Student: One target methionine, on a strand, is touched by both of the binder's contacting helices. What are we looking at?

Tutor: A glyoxalase superfamily enzyme, possibly 3-demethylubiquinone-9 3-methyltransferase or one domain of it, with a 94-residue minibinder. All structures and binding effects here come from a prediction model, not from experiments.

Student: The target sequence is: MQKITPFLWFDDNAEEAVAFYRTLFKDSCVDSVMPGSGGKAMGLSFTLEGQSFMALNGGPVYQLTPAFSMYVNCETQEEVDRYWSALGEGGKEQRCGWLVDRFGLSWQIIPKSLSAMLQDSDCVRAARVMQAMMTMGRIDIAALQAAFDGA

The starting binder, our first baseline, is: GDDDDDDDDEALERRLQMAVLKQMQFIVDFIEDENDDDEEIRRLAAEARRIMREIFDLMEDGDDDDDVVIRDLLRRLSAVLERLYRLRARRRRR

Here is the predicted structure of the unmutated complex.
């Protein structure tokens, strides 16, 4: 039993949001639904890639903010592009791999190689990668590699 | 899956219900405090609290035979909350 579970506040579209996230993350399920009237849930619990969440349809009392974000580790440029494009549709693309999806949830779509490059013992290489990343919205791995290599 | 999975699913359902109901209690209090001069909002808030009290009492007893009653009460609670949300939205426009 998890001691800590992220709890997401949606206005009235939590089910649509979760159904959408499940199209993007293979290892996912809806674990329980607390039904409400009119075919809308009051809340639900779900799992994405081994992480459990709860969500509720709590009305417009609160809104999701970028103070909380979903950090997605990507292996390839194709994976970065897929998540960026799908999650960004109807939302707001931001900088340095950040976006806000159409449901108001913030995401960071980050290639695994970026972390390794930033932790390199050669601080000149790491600084070049940082500067390149700061000019990006969607992260471009080839551009990061070029900066890392000094090109 | 198996019988162990069914027990875990039931525990997860109860955790979700408790978590959501606690948030619904907060929402009701928040809306009423925001609109303490509106008699209809106060009436609906009182009704929502009565329903939530009934649900909590049934859950505290732990009797699985009450699941149908709880589900009906949840449907009634959801309807009251939707009316509260609509009244709040109207007042904020005015």
């Amino acid at each position: 039993m998890q001691k800590i579970t992220p709890f997401l506040w949606f206005d009235d579209n939590a089910e649509e949001a979760v159904a959408f996230y499940r199209t993007l993350f293979k290892d996912s399920c809806v674990d329980s639904v607390m039904p409400g009237s009119g075919g809308k849930a009051m809340g639900l619990s779900f799992t994405l890639e081994g992480q459990s969440f709860m969500a509720l349809n709590g009305g417009p009392v609160y809104q999701l903010t970028p103070a909380f974000s979903m950090y997605v580790n990507c292996e390839t440029q194709e994976e970065v592009d897929r998540y960026w494009s799908a999650l960004g549709e109807g939302g707001k693309e931001q900088r340095c791999g950040w976006l806000v999806d159409r449901f108001g949830l913030s995401w960071q779509i980050i290639p695994k190689s970026l972390s390794a490059m930033l932790q390199d013992s050669d601080c000149v290489r790491a600084a070049r990668v940082m500067q390149a990343m700061m000019t990006m919205g969607r992260i471009d791995i080839a551009a990061l590699q070029a900066a890392f290599d000094g090109a | 899956g198996d019988d162990d999975d069914d027990d875990d699913d039931e525990a997860l359902e109860r955790r979700l219900q408790m978590a959501v109901l606690k948030q619904m209690q907060f929402i009701v209090d928040f809306i009423e405090d925001e609109n303490d001069d509106d008699e209809e909002i106060r009436r609906l808030a009182a009704e929502a609290r009565r329903i939530m009290r009934e649900i909590f009492d049934l859950m505290e007893d732990g009797d699985d035979d009450d699941d149908v009653v709880i589900r009906d009460l949840l449907r009634r609670l959801s309807a009251v909350l939707e009316r509260l949300y609509r009244l709040r939205a109207r007042r904020r426009r005015r």

So that methionine is the target's M34. What happens with the binder substitutions L12T, Q17V and Q23L?

Tutor: All lie in helix 1. L12 grazes the target's D31 and S45, Q17 touches its M34, and Q23 its F7 and L56. The mutant ranks worse. It has no reliable pose, so contacts cannot explain why.

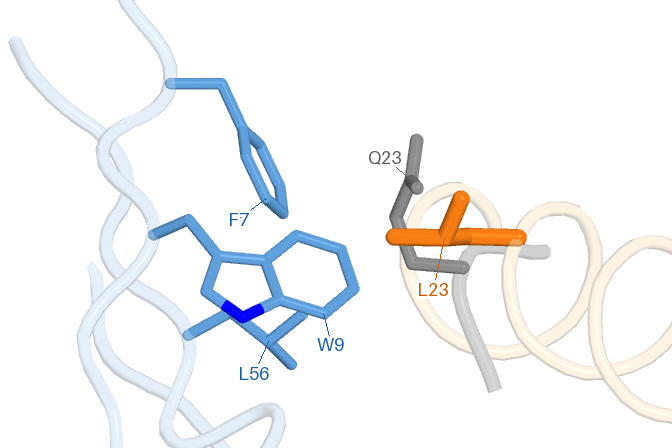
Q23L near target F7, W9 and L56, with the old side chain gray, the new one orange and target residues blue. These views use one predicted model apiece and draw its polar contacts as dashes; a bond that most other predictions lack is treated as absent in the text.

Student: What about L21F and F30Y?

Tutor: In helix 1, L21 meets target M34 and F30 meets target V61. Computed binding is essentially unchanged, so the baseline stays. F21 still reaches M34, suggesting room for a ring, while Y30 finds no steady partner.

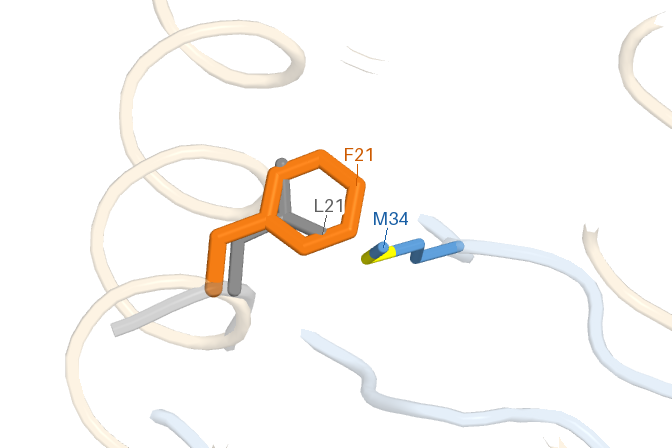
L21F beside target M34.

Student: And Q17F, I27L and R88W?

Tutor: Q17 rests on target M34, I27 on target W9 and G58, and R88, in helix 3, brushes the target's loop residues P60 and V61. This mutant is predicted to boost binding and becomes the baseline. F17 keeps M34, L27 shifts to V61, and W88 settles against P60 and V61. Aromatic rings suit methionine and proline surfaces, which may help, though no substitution is tested alone.

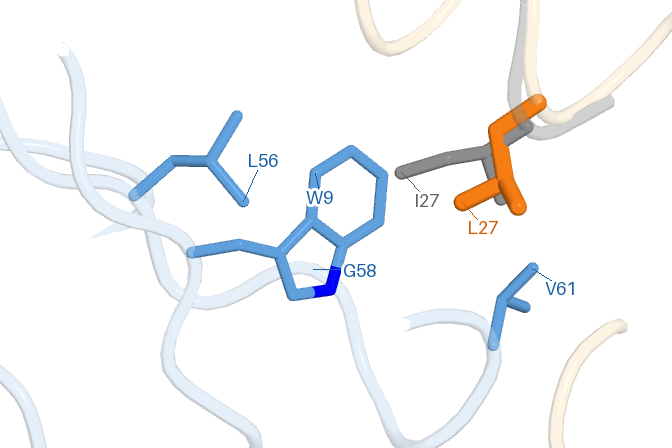
I27L with target W9, L56, G58 and V61.

Student: What does L21F do with S78H?

Tutor: L21 touches target M34. S78, in helix 3, lies against target G36, S37 and M42, hydrogen-bonding to S37's backbone and side chain. The pair is predicted to be tolerated, without gain, and isn't kept. F21 holds M34, while H78 adds target K40 but retains only the backbone bond, perhaps an even trade.

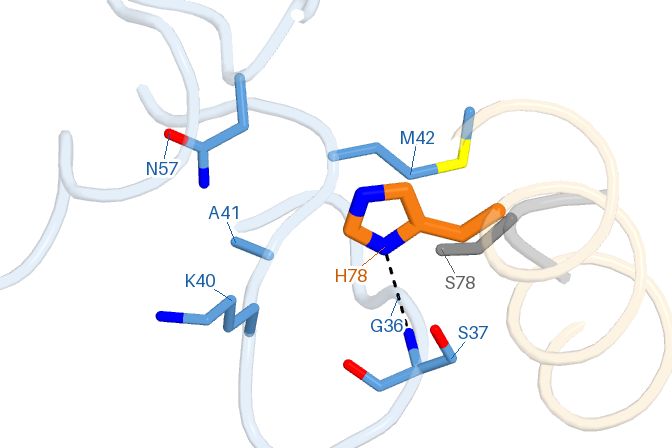
S78H with target G36, S37, K40 and M42.

Student: How about L27Y, L74Y and W88Y?

Tutor: L27 contacts target V61, L74 in helix 3 covers target M34, P35 and M42, and W88 sits on target P60 and V61. The mutant ranks far worse, with no dependable pose. Tyrosine might crowd either leucine's place, but that is conjecture.

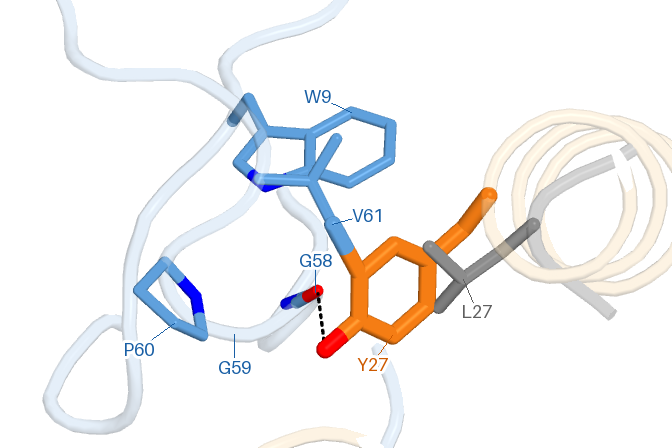
L27Y near target W9, G58 and V61.

Student: And L74S alone?

Tutor: It replaces that same leucine over target M34, P35 and M42. Computed binding goes up sharply, giving a new baseline. S74 gives up M42, keeps the other two and hydrogen-bonds to P35's backbone, while the binder's R75 also reaches P35. Here the credit is clear, and the likely reason is that a small hydroxyl-bearing residue can approach backbone that leucine cannot bond to.

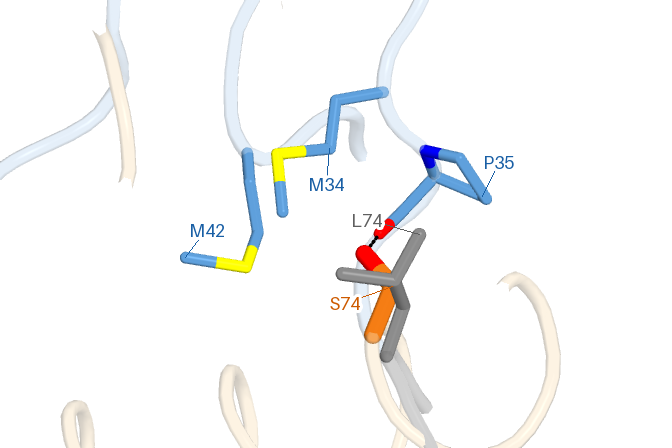
L74S with target M34, P35 and M42.

Student: What follows from L21A and F30P?

Tutor: L21 leans on target M34, and F30 on target V61. Together they are predicted to diminish binding greatly. Neither new residue holds a contact, and binder W88 loses target P60. Alanine is probably too short, and proline may disrupt helix 1; either could be responsible.

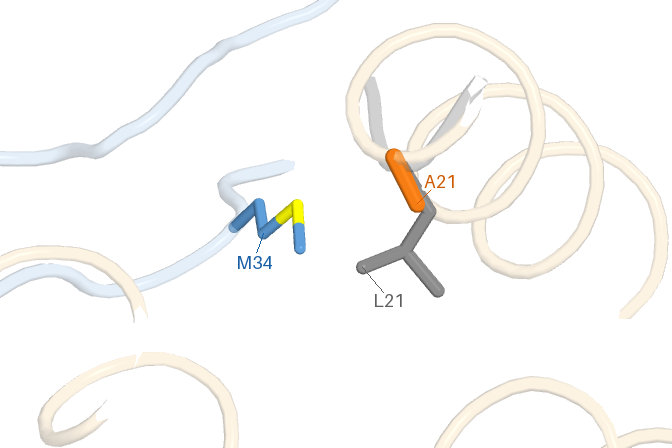
L21A beside target M34.

Student: What about L16Y and M24I?

Tutor: In helix 1, L16 nestles among target S32, V33, M34, G43 and L44, while M24 touches target M42 and L56. The mutant comes out far behind in the prediction. I24 keeps its partners. Y16 hydrogen-bonds to the backbone of target L44 and A55 but leaves V33 and M34, and binder V20, Q23 and S78 each lose an interaction. The larger ring may nudge the binder out of place.

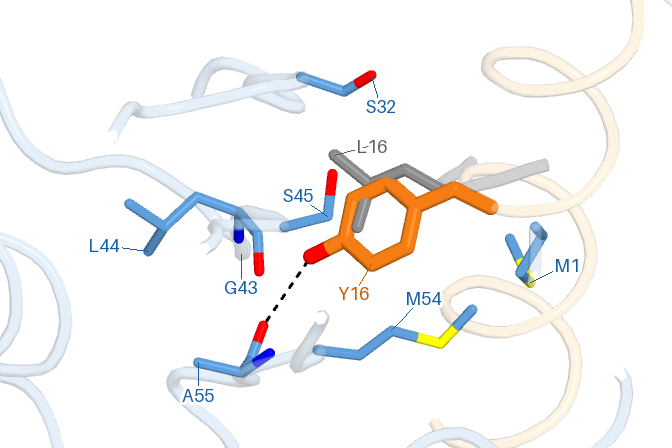
L16Y with target S32, G43, L44, M54 and A55.

Student: And A19W with Y85L?

Tutor: A19, in helix 1, faces target F7 and M54; Y85, in helix 3, lies along target G58, G59 and P60. The pair is predicted to be severely damaging. No trustworthy pose emerges, so it is only a guess that tryptophan overfills alanine's space.

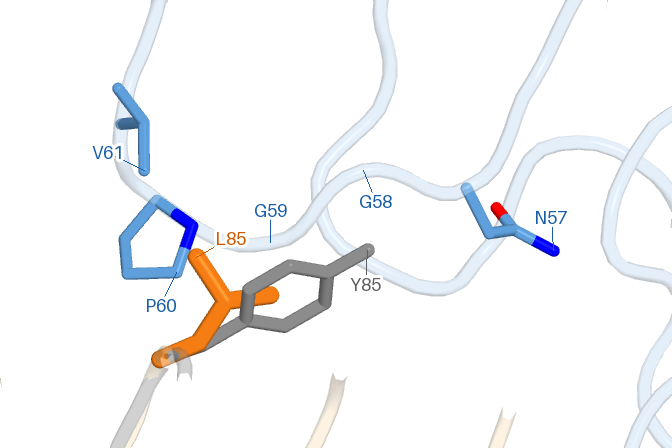
Y85L, with the mutant overlaid on the earlier design's pose, near target G58, G59 and P60.

Student: How do Q23A, D36P and E82K fare?

Tutor: Q23 touches target F7 and L56, the binder's loop residue D36 has no steady partner, and E82 in helix 3 skims target S37 and K40. The mutant ranks better and is the new baseline. A23 keeps F7, binder V20 gains L56, and P36 stays off the interface. K82 hydrogen-bonds to S37's backbone and side chain. Lysine can donate bonds where glutamate cannot, a plausible contribution, though not an isolated one.

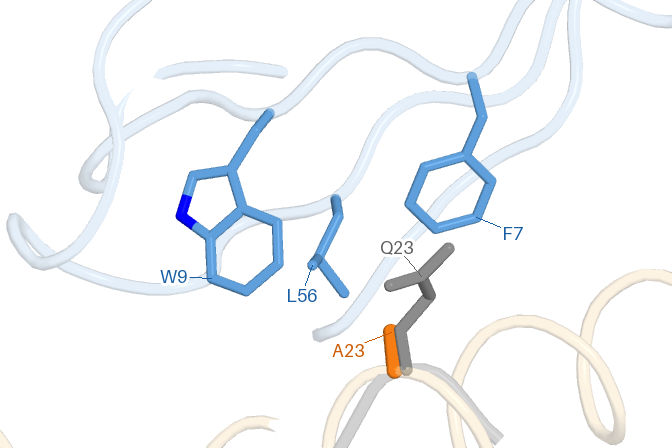
Q23A with target F7, W9 and L56.

Student: What about F30D and Y85N?

Tutor: F30 rests on target V61, and Y85 on target G58 through P60. These are predicted to be advantageous, and both join the baseline. D30 hydrogen-bonds to target Y62; N85 bonds to G58's backbone and still touches P60. This loop seems to welcome short polar partners, although their separate shares are unknown.

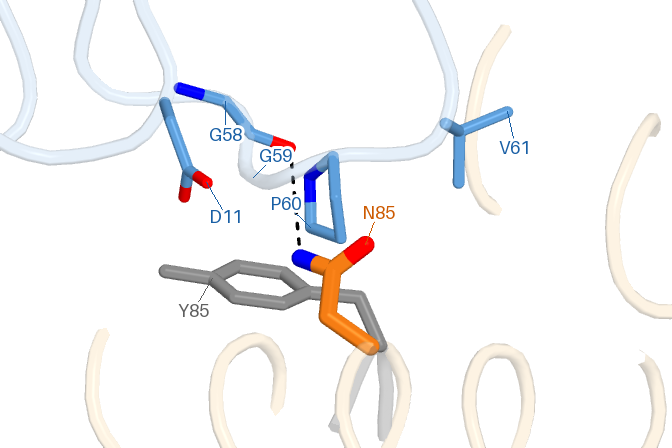
Y85N with target G58, G59, P60 and V61.

Student: And L12A, L16E and L81P?

Tutor: L12 grazes target D31 and S32, L16 fills its patch around target M34, L44 and M54, and L81 in helix 3 brushes target M42. Computed binding goes down steeply. A12 has no steady contact, P81 touches target G58, and E16 hydrogen-bonds to target S32 and S45 but abandons M34 and L44. Binder A19, L21 and M24 lose nonpolar contacts too. A charge in a greasy patch and a proline within a helix are both plausible causes.

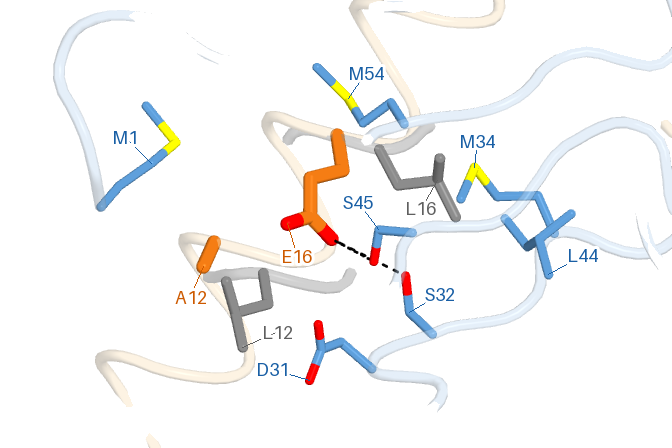
L16E and L12A with target D31, S32, M34, S45 and M54.

Student: What happens with E13Q, V20D and L27F?

Tutor: Along helix 1, E13 skims target S32, V20 sits on target M34 and M42, and L27 on target W9 and V61. The mutant ranks much worse. Q13 remains peripheral and F27 keeps both partners, but D20 trades M42 for target L56. Burying a carboxylate among nonpolar side chains is my main suspect.

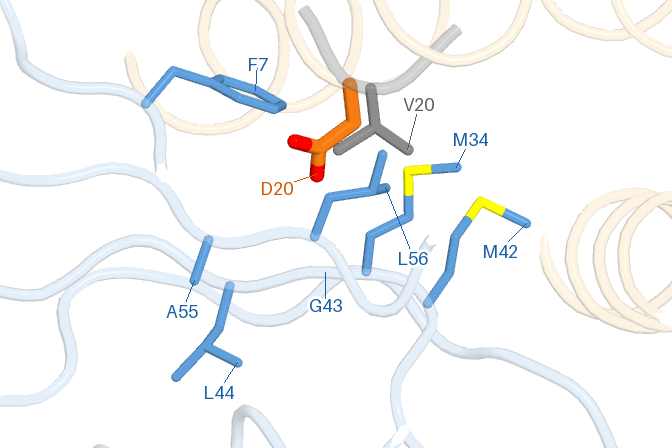
V20D with target F7, M34, M42 and L56.

Student: How about D3V, L12W and W88V?

Tutor: D3 is in a binder loop with no steady target contact, L12 grazes target D31 and S32, and W88 covers target P60 and V61. The prediction puts this level with the baseline, which stays. V3 remains free. W12 spreads over target D31, S45, S52 and M54, hydrogen-bonding to S45, while V88 only brushes V61. A gain at one end may offset a loss at the other.

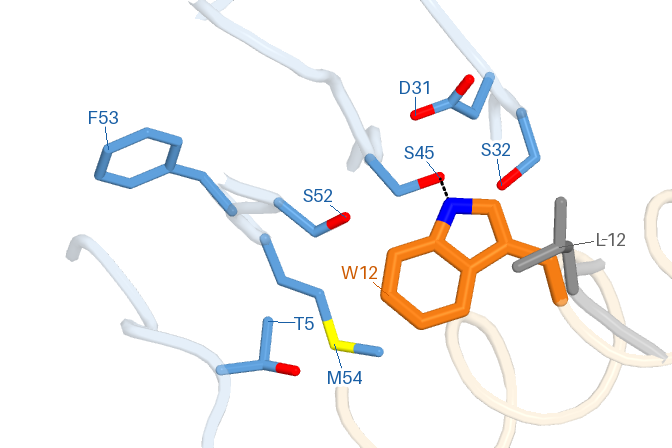
L12W with target D31, S45, S52 and M54.

Student: And R71D?

Tutor: R71, in helix 3, touches target P35. Computed binding hardly moves, so arginine stays. D71 touches P35 too, suggesting that charge matters little here.

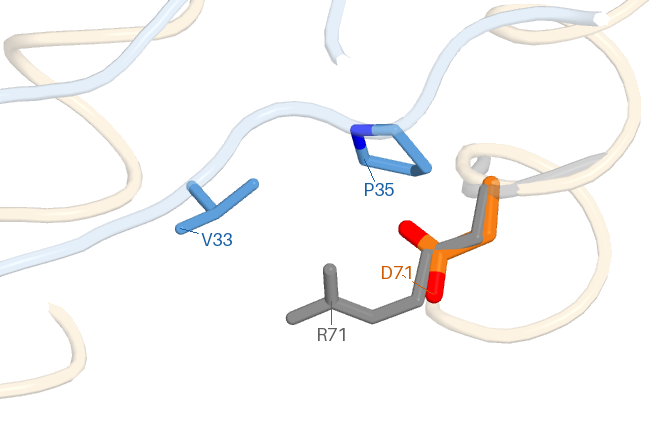
R71D with target V33 and P35.

Student: What about D3G?

Tutor: D3 has no lasting contact with the target. The mutant ranks about the same and isn't adopted. G3 has none either, which probably explains the indifference.

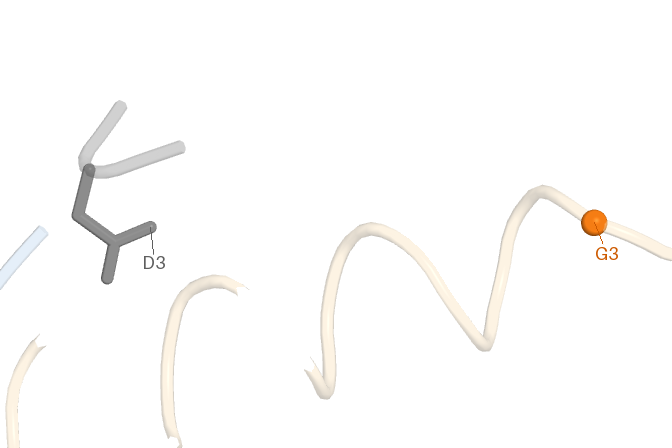
D3G, with the old binder overlaid on the new pose and no target residue close enough to draw.

Student: Which design is best overall?

Tutor: The baseline carrying Q17F, Q23A, I27L, F30D, D36P, L74S, E82K, Y85N and R88W. It ranks far better than the start, with a confidently predicted interface.

Its sequence is: GDDDDDDDDEALERRLFMAVLKAMQFLVDDIEDENPDDEEIRRLAAEARRIMREIFDLMEDGDDDDDVVIRDLSRRLSAVLKRLNRLWARRRRR

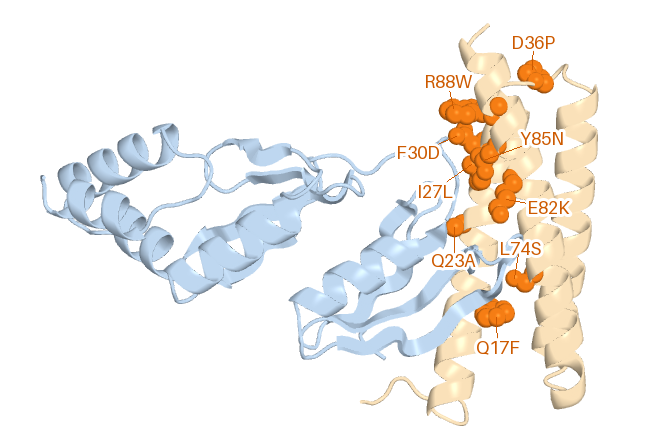
The final complex, with the target pale blue, the binder pale orange and side chains that differ from the start as orange spheres.

Student: So what does this target want from a binder?

Tutor: The predictions favor a nonpolar helix 1 face against the target's strands. Binder L16, F17, V20 and L21 surround target M34, M24 meets M42 and L56, small A19 and A23 face F7, and L27 meets W9 and V61.

Beside that face, they favor hydrogen-bonding side chains. The clearest case is binder S74 at the backbone of target P35. Binder S78 and K82 engage target S37, N85 the backbone of G58, and D30 the side chain of Y62, while W88 covers P60 and V61. Binder positions 3 and 71 look permissive.

They lean against charge at binder positions 16 and 20, bulky rings at 16, 19 and 74, alanine at 21 and proline within the helices, though each warning comes from a mutant with several substitutions. Extra hydrogen bonds do not appear to make up for disturbing the nonpolar core.